# Reading a nanobody interface through its mutations

The target is 2-amino-4-hydroxy-6-hydroxymethyldihydropteridine pyrophosphokinase, a folate-pathway enzyme, from Prevotellaceae. Its site combines a helical surface near the C-terminal end of the sequence with neighbouring strands and a loop.

Target sequence: MSKKRQLILALGTNHHRQENMRLAQAHLHDLLRDIEFSSSALTAAIGEFPGTYLNCVGRATTSLMLCELQTKFKAIEASCGDSREKREAGCIEMDIDILKYGEERLHEADWDRAYIQRLLIELYSR

Starting nanobody (VHH): QVQLVETGGGLVQPGGSLRLSCTASGFTTSSFIMTWYRQAPGKQRELVAVISSSGGITNYTDSVRGRFTISRDNTKNMVYLQMNSLKPEDTAVYYCNVLWSDSWGQGTQVTVSS

Here is the predicted structure of the unmutated complex.
Amino acid sequence: MSKKRQLILALGTNHHRQENMRLAQAHLHDLLRDIEFSSSALTAAIGEFPGTYLNCVGRATTSLMLCELQTKFKAIEASCGDSREKREAGCIEMDIDILKYGEERLHEADWDRAYIQRLLIELYSR
Amino acid sequence: QVQLVETGGGLVQPGGSLRLSCTASGFTTSSFIMTWYRQAPGKQRELVAVISSSGGITNYTDSVRGRFTISRDNTKNMVYLQMNSLKPEDTAVYYCNVLWSDSWGQGTQVTVSS
């Protein structure tokens, strides 16, 4: 008997931003049939400095185990061109973080960021 | 265990006001986005208002915008809903919750009737 759990995701990219966001969302729709995404928003850095990220959040339910999700999300990141070498150079083609899995909160530092809360409020206010 | 207790409901005439309170036990709400929902008989629960963890960002469903105000006092671990210019359509059980939670308390009944 499969148990469905709440899932909250954060997606971020600073390279090929629009294309990679579109590709990642398409792959996530294939994996998580009920996934819904917020709008995409640029992170407001101090001034308009280089390294600006395009971000969104998503919500879904899933019967997959956490380790299975992590494996599949790594595959989606790689399909967007993500690699260890690029990350070490500051290039994030796609980063898919699990913020919530069932009753567990993950990536606690992200929960405090104003843009994360704004996007979550948007998503859950629909 | 996390518990949220809603108080402040009652019977009020149209045009009246009520202030709802939400008290948390078993956790501190200050790091959470908090909400008020309501459920009228025979209807699905609907979002009414939401407030960010610091209180700096709020939003409301259109039917209550300008009449209801969500607020919080993190030093007292409290969340509030000030409801003004109440209408019969606001009659419902009101619940507070963490934004993403599907675990609900008892709620507090608000009845607006002439």
């Amino acid at each position: 008997m499969s148990k469905k759990r709440q899932l909250i995701l954060a997606l971020g990219t600073n390279h090929h931003r629009q294309e990679n966001m579109r590709l990642a969302q398409a792959h996530l729709h294939d994996l998580l049939r009920d996934i819904e995404f917020s709008s995409s928003a640029l992170t407001a850095a101090i001034g308009e400095f280089p390294g600006t990220y395009l971000n969104c959040v998503g919500r879904a339910t899933t019967s997959l185990m956490l380790c299975e999700l992590q494996t599949k999300f790594k595959a989606i990141e790689a399909s967007c061109g993500d690699s260890r070498e690029k990350r070490e150079a500051g290039c994030i083609e796609m980063d898919i973080d699990i913020l919530k899995y069932g009753e567990e909160r993950l990536h606690e530092a992200d929960w405090d960021r104003a843009y994360i809360q704004r996007l979550l409020i948007e998503l859950y206010s629909r | 265990q996390v518990q949220l207790v809603e108080t402040g409901g009652g019977l009020v005439q149209p045009g009246g006001s009520l202030r709802l309170s939400c008290t948390a036990s078993g956790f501190t709400t200050s790091s959470f986005i908090m909400t008020w929902y309501r459920q009228a008989p025979g209807k699905q629960r609907e979002l009414v208002a939401v407030i960010s963890s610091s209180g700096g960002i709020t939003n409301y469903t259109d039917s209550v915008r300008g009449r209801f105000t969500i607020s919080r006092d993190n030093t007292k671990n409290m969340v509030y809903l000030q409801m003004n210019s109440l209408k019969p359509e606001d009659t419902a059980v009101y619940y507070c919750n963490v934004l993403w939670s599907d675990s609900w308390g008892q709620g507090t009944q608000v009845t607006v009737s002439s």

Numbering runs sequentially along each chain rather than by an antibody scheme, and all mutations are in the binder. Every structure and binding effect here is a model prediction, not an experimental finding.

Initially, binder Ile33, Val50 and Ile57 gather around target Ile121, while Leu99 and Trp100 of CDR3 meet target Tyr124. Each variant is built on and compared with the baseline, the best design so far.

## 1. p.Phe32Ala

Q: Does p.Phe32Ala help or hurt?

A: Neither; predicted binding is about the same, and the baseline stays. In CDR1, Phe32 rests against target Arg105, whereas alanine makes no lasting contact. The ring apparently contributes little here.

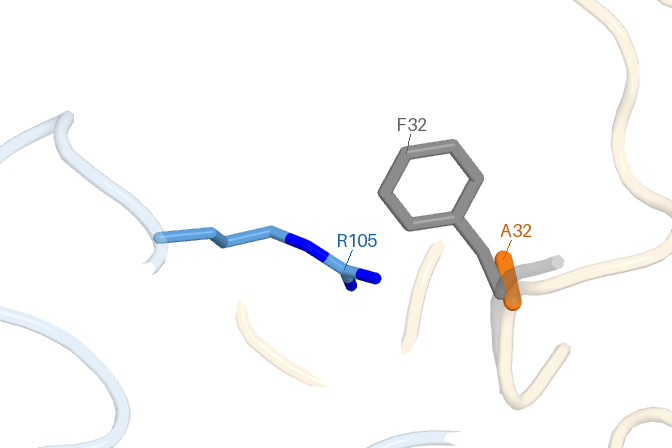
The p.Phe32Ala mutation beside target Arg105, with the old side chain gray, the new one orange and target residues blue. The close-ups each come from a single predicted structure, whose polar contacts are dashed; the text goes by what most predictions agree on, which may be fewer bonds.

## 2. p.Ser52Ile

Q: Is p.Ser52Ile an improvement or a regression over the baseline?

A: A large predicted regression. Ser52 of CDR2 only grazes target Gln117 and Ile121, and with isoleucine the nanobody cannot be placed reliably. A branched hydrocarbon may need more room than this position offers.

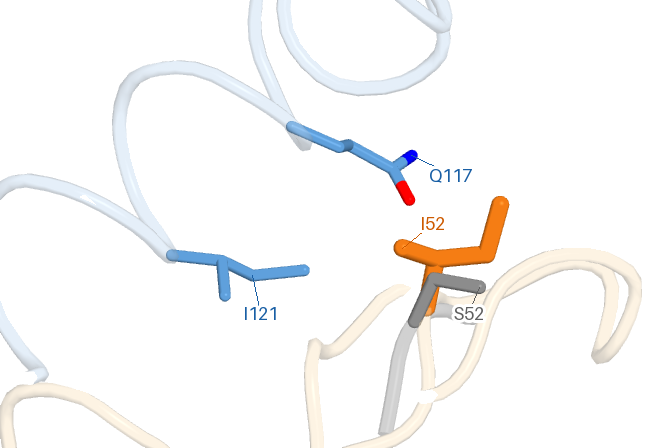
The p.Ser52Ile mutation with target Gln117 and Ile121.

## 3. p.Trp100Val

Q: p.Trp100Val: keep or toss, binding-wise?

A: Keep; predicted binding improves greatly, making this the baseline. Binder Trp100 lies against target Lys100, Trp111 and Tyr124, its backbone hydrogen-bonding to target Gln6. Valine packs against target Ile8, Lys100 and Tyr124, and its backbone bonds to that lysine instead.

Elsewhere, binder Asn59 gains packing and a hydrogen bond with target Ser125, while binder Leu99 leaves target Leu120. The smaller hydrophobic side chain may let the whole nanobody settle more favorably.

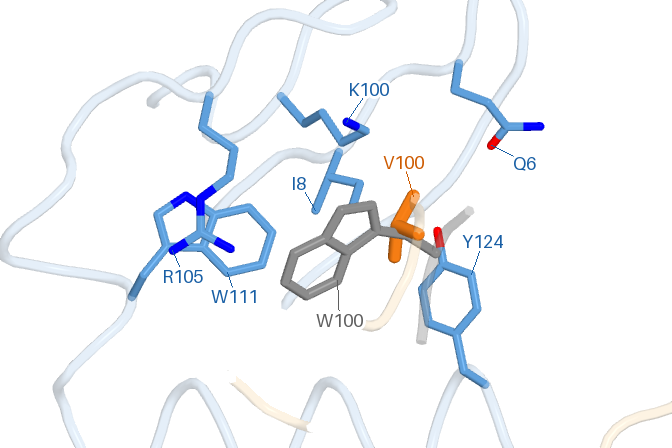
The p.Trp100Val mutation with target Gln6, Ile8, Lys100, Arg105, Trp111 and Tyr124.

## 4. p.Ser53Asn

Q: Should p.Ser53Asn go into the affinity-maturation round?

A: Yes; it is predicted to boost binding and joins the baseline. In CDR2, Ser53 hydrogen-bonds to target Gln117 through both backbone and side chain. Asparagine keeps the backbone bond, packs against that glutamine and hydrogen-bonds to target Asp112. Its longer amide probably reaches a carboxylate that serine cannot.

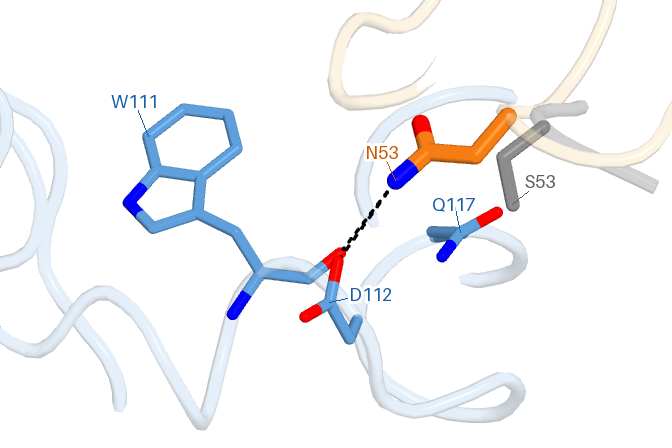
The p.Ser53Asn mutation with target Trp111, Asp112 and Gln117.

## 5. p.Ser31Pro and p.Ile33Leu

Q: Do p.Ser31Pro and p.Ile33Leu together help or hurt?

A: They hurt predicted binding badly. In CDR1, Ser31 makes a backbone hydrogen bond to target Arg105, which proline merely brushes. Leu33 retains isoleucine's contacts with target Gln117, Leu120 and Ile121, but binder Asn53 loses its backbone bond and packing with target Gln117. Proline's rigidity or leucine's different branching could be responsible; neither is tested alone.

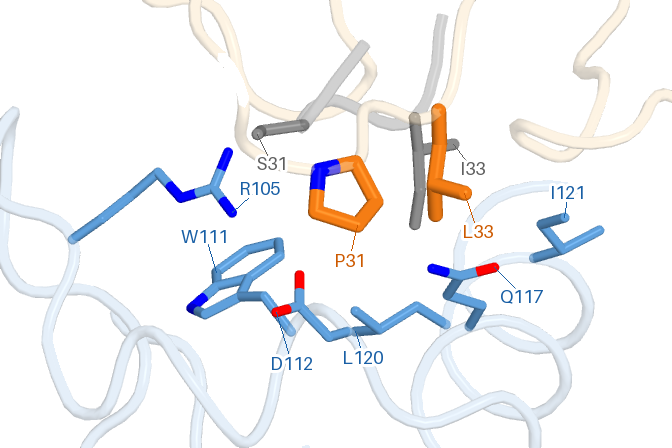
The p.Ser31Pro and p.Ile33Leu mutations with target Arg105, Trp111, Asp112, Gln117, Leu120 and Ile121.

## 6. p.Ser52Asn and p.Leu99Met

Q: Is p.Ser52Asn with p.Leu99Met an improvement or a regression?

A: A predicted regression. Binder Asn52 adds a hydrogen bond to serine's packing against target Gln117, and Met99 extends leucine's contact with target Tyr124 to Leu120 and Ile121. However, binder Asn53 loses its bonds to target Asp112 and Gln117, and binder Val100 loses a baseline contact with target Gln6. These losses may outweigh the local gains, though neither mutation can be singled out.

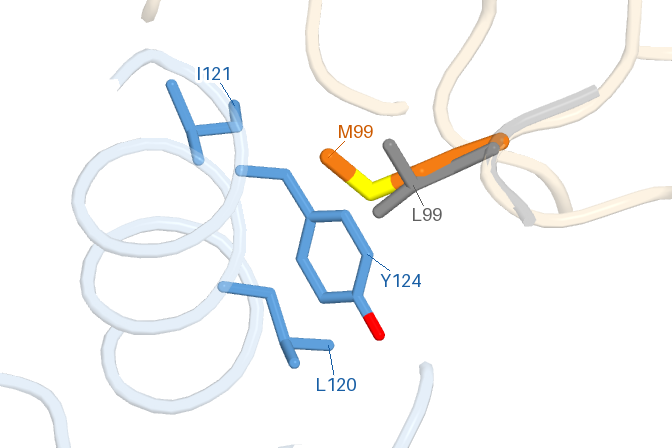
The p.Leu99Met mutation with target Leu120, Ile121 and Tyr124.

## 7. p.Ser52Tyr

Q: p.Ser52Tyr: keep or toss?

A: Toss; computed binding worsens sharply. Binder Ser52 sits against target Gln117, while the tyrosine variant finds no dependable docking arrangement. As with isoleucine, crowding is a plausible cause.

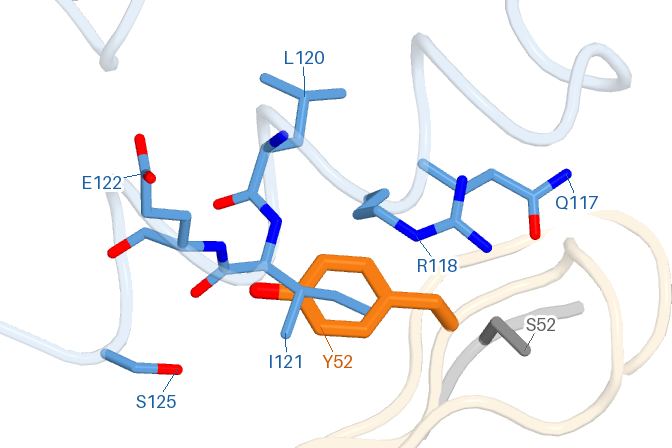
The p.Ser52Tyr variant laid onto the baseline's pose, with target Gln117, Arg118, Leu120, Ile121, Glu122 and Ser125.

## 8. p.Asn53Gly

Q: Should p.Asn53Gly go forward into affinity maturation?

A: No; it is expected to undermine binding. Glycine preserves the backbone bond to target Gln117 but gives up asparagine's packing there and its bond to target Asp112. The backbone of binder Ser31 also switches from target Arg105 to Gln117. This supports a useful role for the amide side chain.

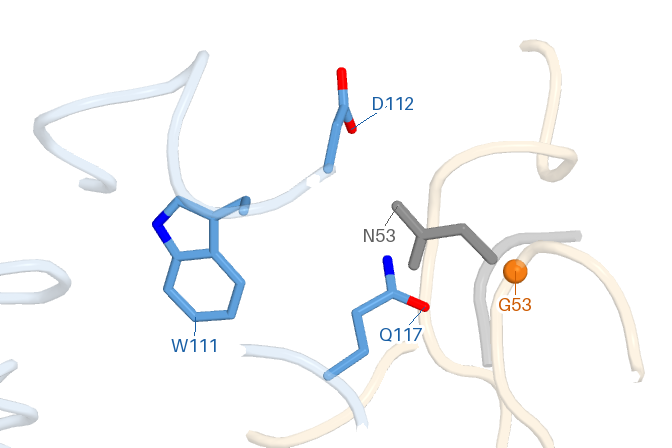
The p.Asn53Gly mutation with target Trp111, Asp112 and Gln117.

## 9. p.Ile51Phe

Q: Does p.Ile51Phe help or hurt?

A: It hurts greatly in the prediction. Ile51 of CDR2 has only glancing contact with target Ile121, yet phenylalanine leaves the binder's placement uncertain. Target contacts do not explain this; the ring might disturb the nanobody's own packing.

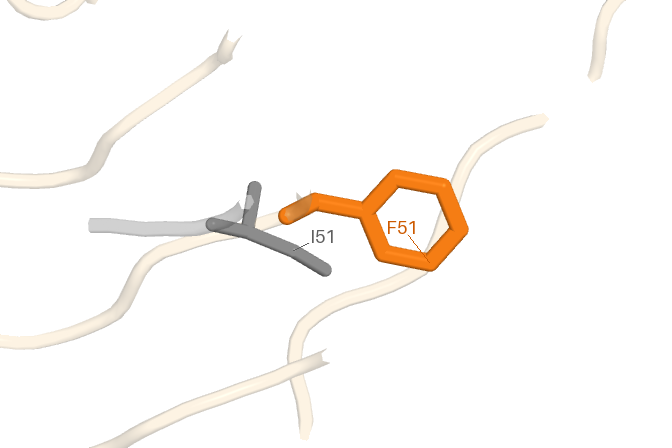
The p.Ile51Phe mutation, with no target residue near enough to draw.

## 10. p.Ser52Asp and p.Val100Ile

Q: Is p.Ser52Asp with p.Val100Ile an improvement or a regression?

A: A severe regression in modelled binding. In the baseline, binder Ser52 touches target Gln117, and binder Val100 fits against target Gln6, Ile8, Lys100 and Tyr124. The variant yields no trustworthy complex. Aspartate adds charge and size, and isoleucine adds a carbon. Other results cast suspicion on position 52, but the effects are not separated.

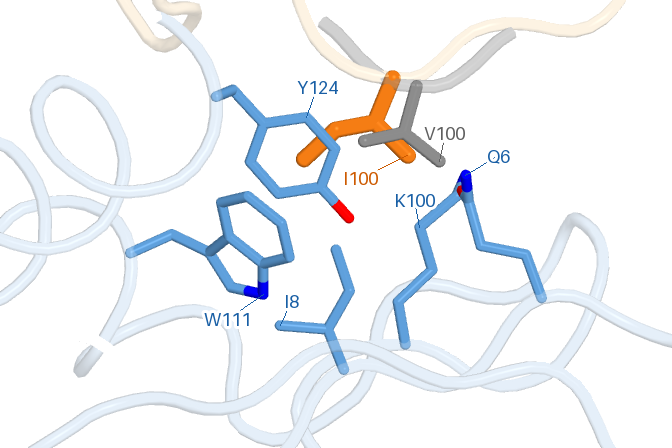
The p.Val100Ile mutation with target Gln6, Ile8, Lys100, Trp111 and Tyr124.

## 11. p.Ser52His

Q: p.Ser52His: keep or toss, binding-wise?

A: Toss; predicted binding is far worse. With an imidazole replacing the small hydroxyl beside target Gln117, no convincing pose emerges. Histidine can hydrogen-bond, but that apparently does not offset its bulk.

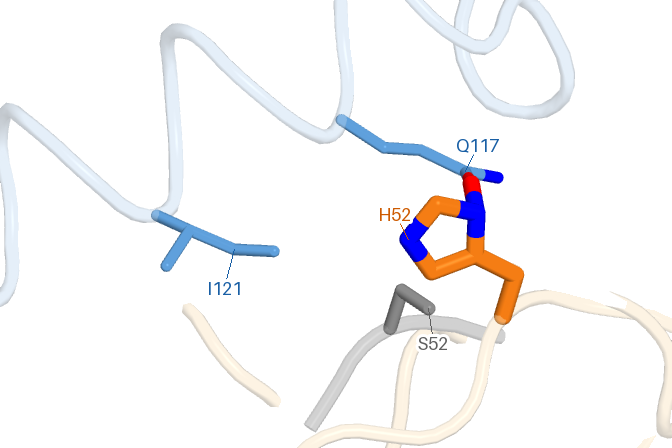
The p.Ser52His mutation with target Gln117 and Ile121.

## 12. p.Asn59Tyr

Q: Does p.Asn59Tyr belong in the affinity-maturation round?

A: No; it weakens predicted binding. Asn59 of CDR2 packs against target Ser125 and hydrogen-bonds to it. Tyrosine keeps the packing but bonds to that serine's backbone instead. The compact amide may offer better geometry than the long phenol.

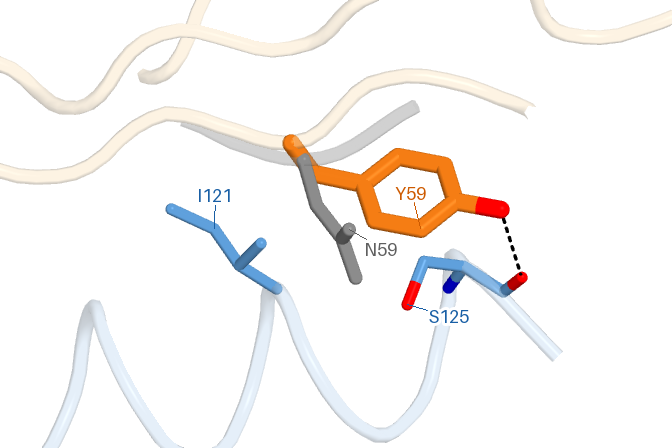
The p.Asn59Tyr mutation with target Ile121 and Ser125.

## 13. p.Asn59Thr

Q: Does p.Asn59Thr help or hurt?

A: It hurts computed binding by a wide margin. Threonine touches target Ile121 but loses asparagine's bond and packing with target Ser125, perhaps because its hydroxyl falls short. Together with tyrosine's milder decline, this suggests that reaching that serine matters.

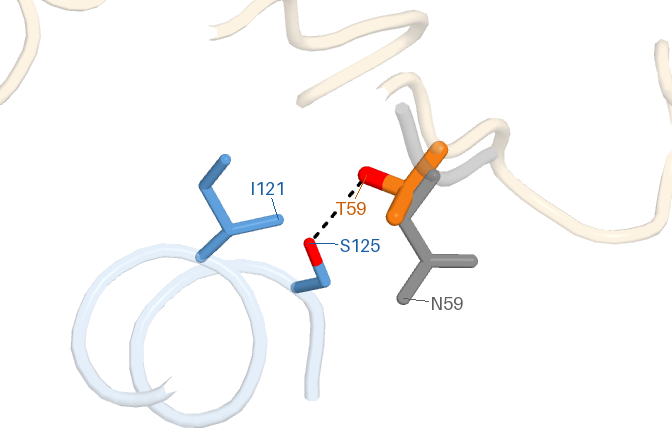
The p.Asn59Thr mutation with target Ile121 and Ser125.

## 14. p.Ser52Gln

Q: Is p.Ser52Gln an improvement or a regression over the baseline?

A: A large predicted regression. Serine fits against target Gln117, whereas glutamine leaves the complex unresolved. Even a flexible, neutral, polar replacement fares poorly, again suggesting limited space.

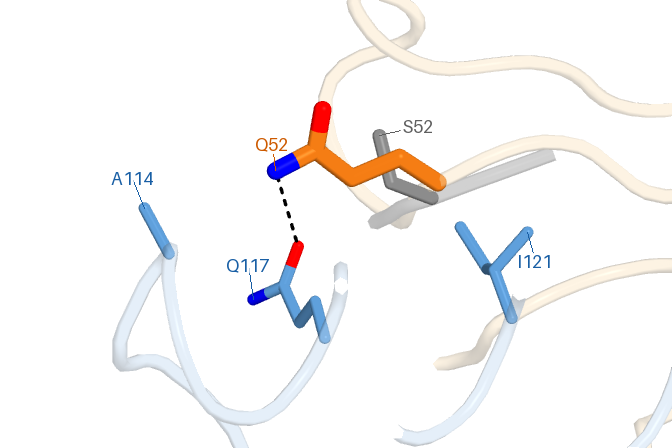
The p.Ser52Gln mutation with target Ala114, Gln117 and Ile121.

## 15. p.Phe32Asn and p.Asn53Ser

Q: p.Phe32Asn with p.Asn53Ser: keep or toss?

A: Toss; modelled binding worsens. Binder Asn32 trades ring packing for a hydrogen bond with target Arg105. Binder Ser53 regains its side-chain bond to target Gln117 but lacks the link to target Asp112. Binder Ser31 also loses its backbone bond to target Arg105, and Val100 its contact with target Gln6. Undoing the earlier gain at position 53 could explain the decline; the share of p.Phe32Asn is unknown.

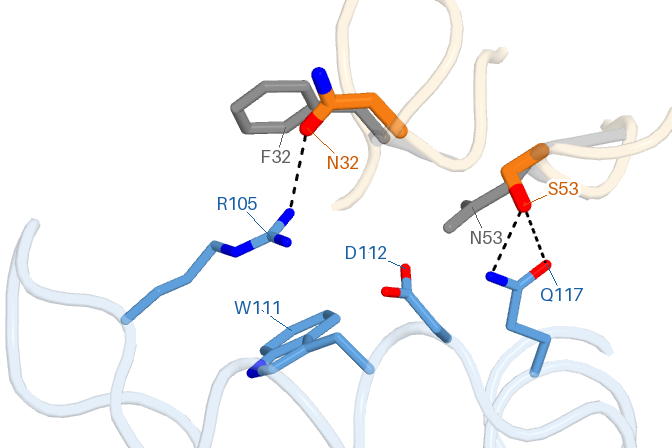
The p.Phe32Asn and p.Asn53Ser mutations with target Arg105, Trp111, Asp112 and Gln117.

## 16. p.Val50Tyr

Q: Should p.Val50Tyr enter affinity maturation?

A: No; it is predicted to undermine binding severely. Val50 of CDR2 makes a hydrophobic contact with target Ile121, and the tyrosine variant has no reliable orientation. The ring probably overfills the cluster around that isoleucine.

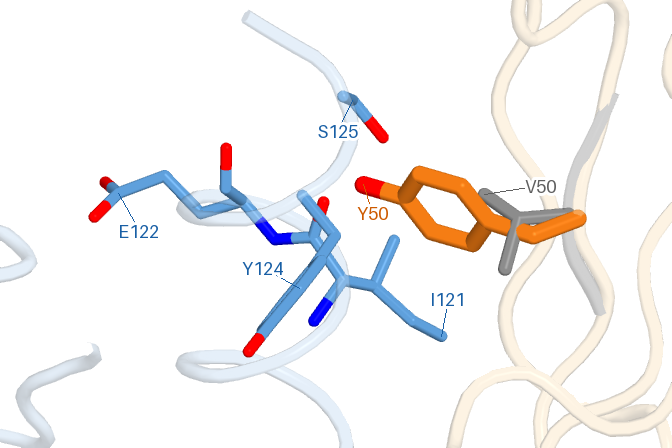
The p.Val50Tyr variant laid onto the baseline's pose, with target Ile121, Glu122, Tyr124 and Ser125.

## 17. p.Thr29Phe and p.Phe32Tyr

Q: Do p.Thr29Phe and p.Phe32Tyr together help or hurt?

A: They help predicted binding, and both enter the baseline. In CDR1, position 29 has no persistent target contact before or after, and Tyr32 rests against target Arg105 as phenylalanine does. The contacts do not explain the gain, and neither mutation can take sole credit.

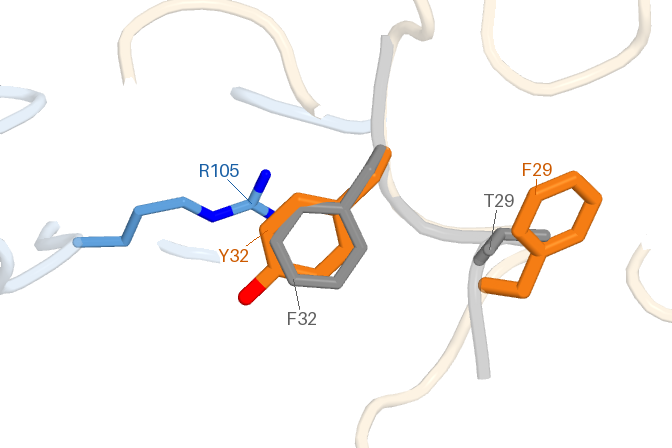
The p.Thr29Phe and p.Phe32Tyr mutations with target Arg105.

## What this target wants from a binder

The best design is variant 17, carrying p.Thr29Phe, p.Phe32Tyr, p.Ser53Asn and p.Trp100Val. Its predicted binding is far better than the starting design's, and its interface is modelled with confidence.

Final sequence: QVQLVETGGGLVQPGGSLRLSCTASGFTFSSYIMTWYRQAPGKQRELVAVISNSGGITNYTDSVRGRFTISRDNTKNMVYLQMNSLKPEDTAVYYCNVLVSDSWGQGTQVTVSS

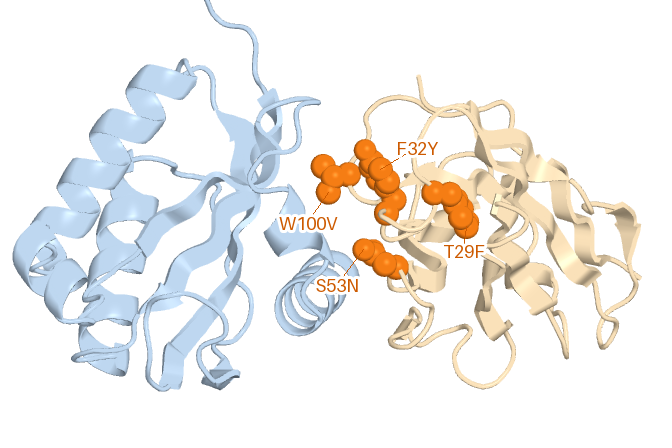
The final complex, with the target pale blue, the binder pale orange and side chains that differ from the start as orange spheres.

The predictions favor an aliphatic binder surface: Ile33, Val50 and Ile57 around target Ile121, Leu99 against target Tyr124, and valine rather than tryptophan at position 100, facing the target's strands. They favor short amides at binder positions 53 and 59, hydrogen-bonding to target Asp112 and Ser125 respectively. Binder Ser31 and Tyr32 meet target Arg105, although the tyrosine's benefit is seen only alongside Phe29.

The predictions also favor keeping binder Ser52 small, since every larger replacement, alone or paired, fares worse. They argue against aromatic bulk at binder positions 50 and 51, and against adding contacts at the cost of the hydrogen bonds made by binder Asn53 and Asn59.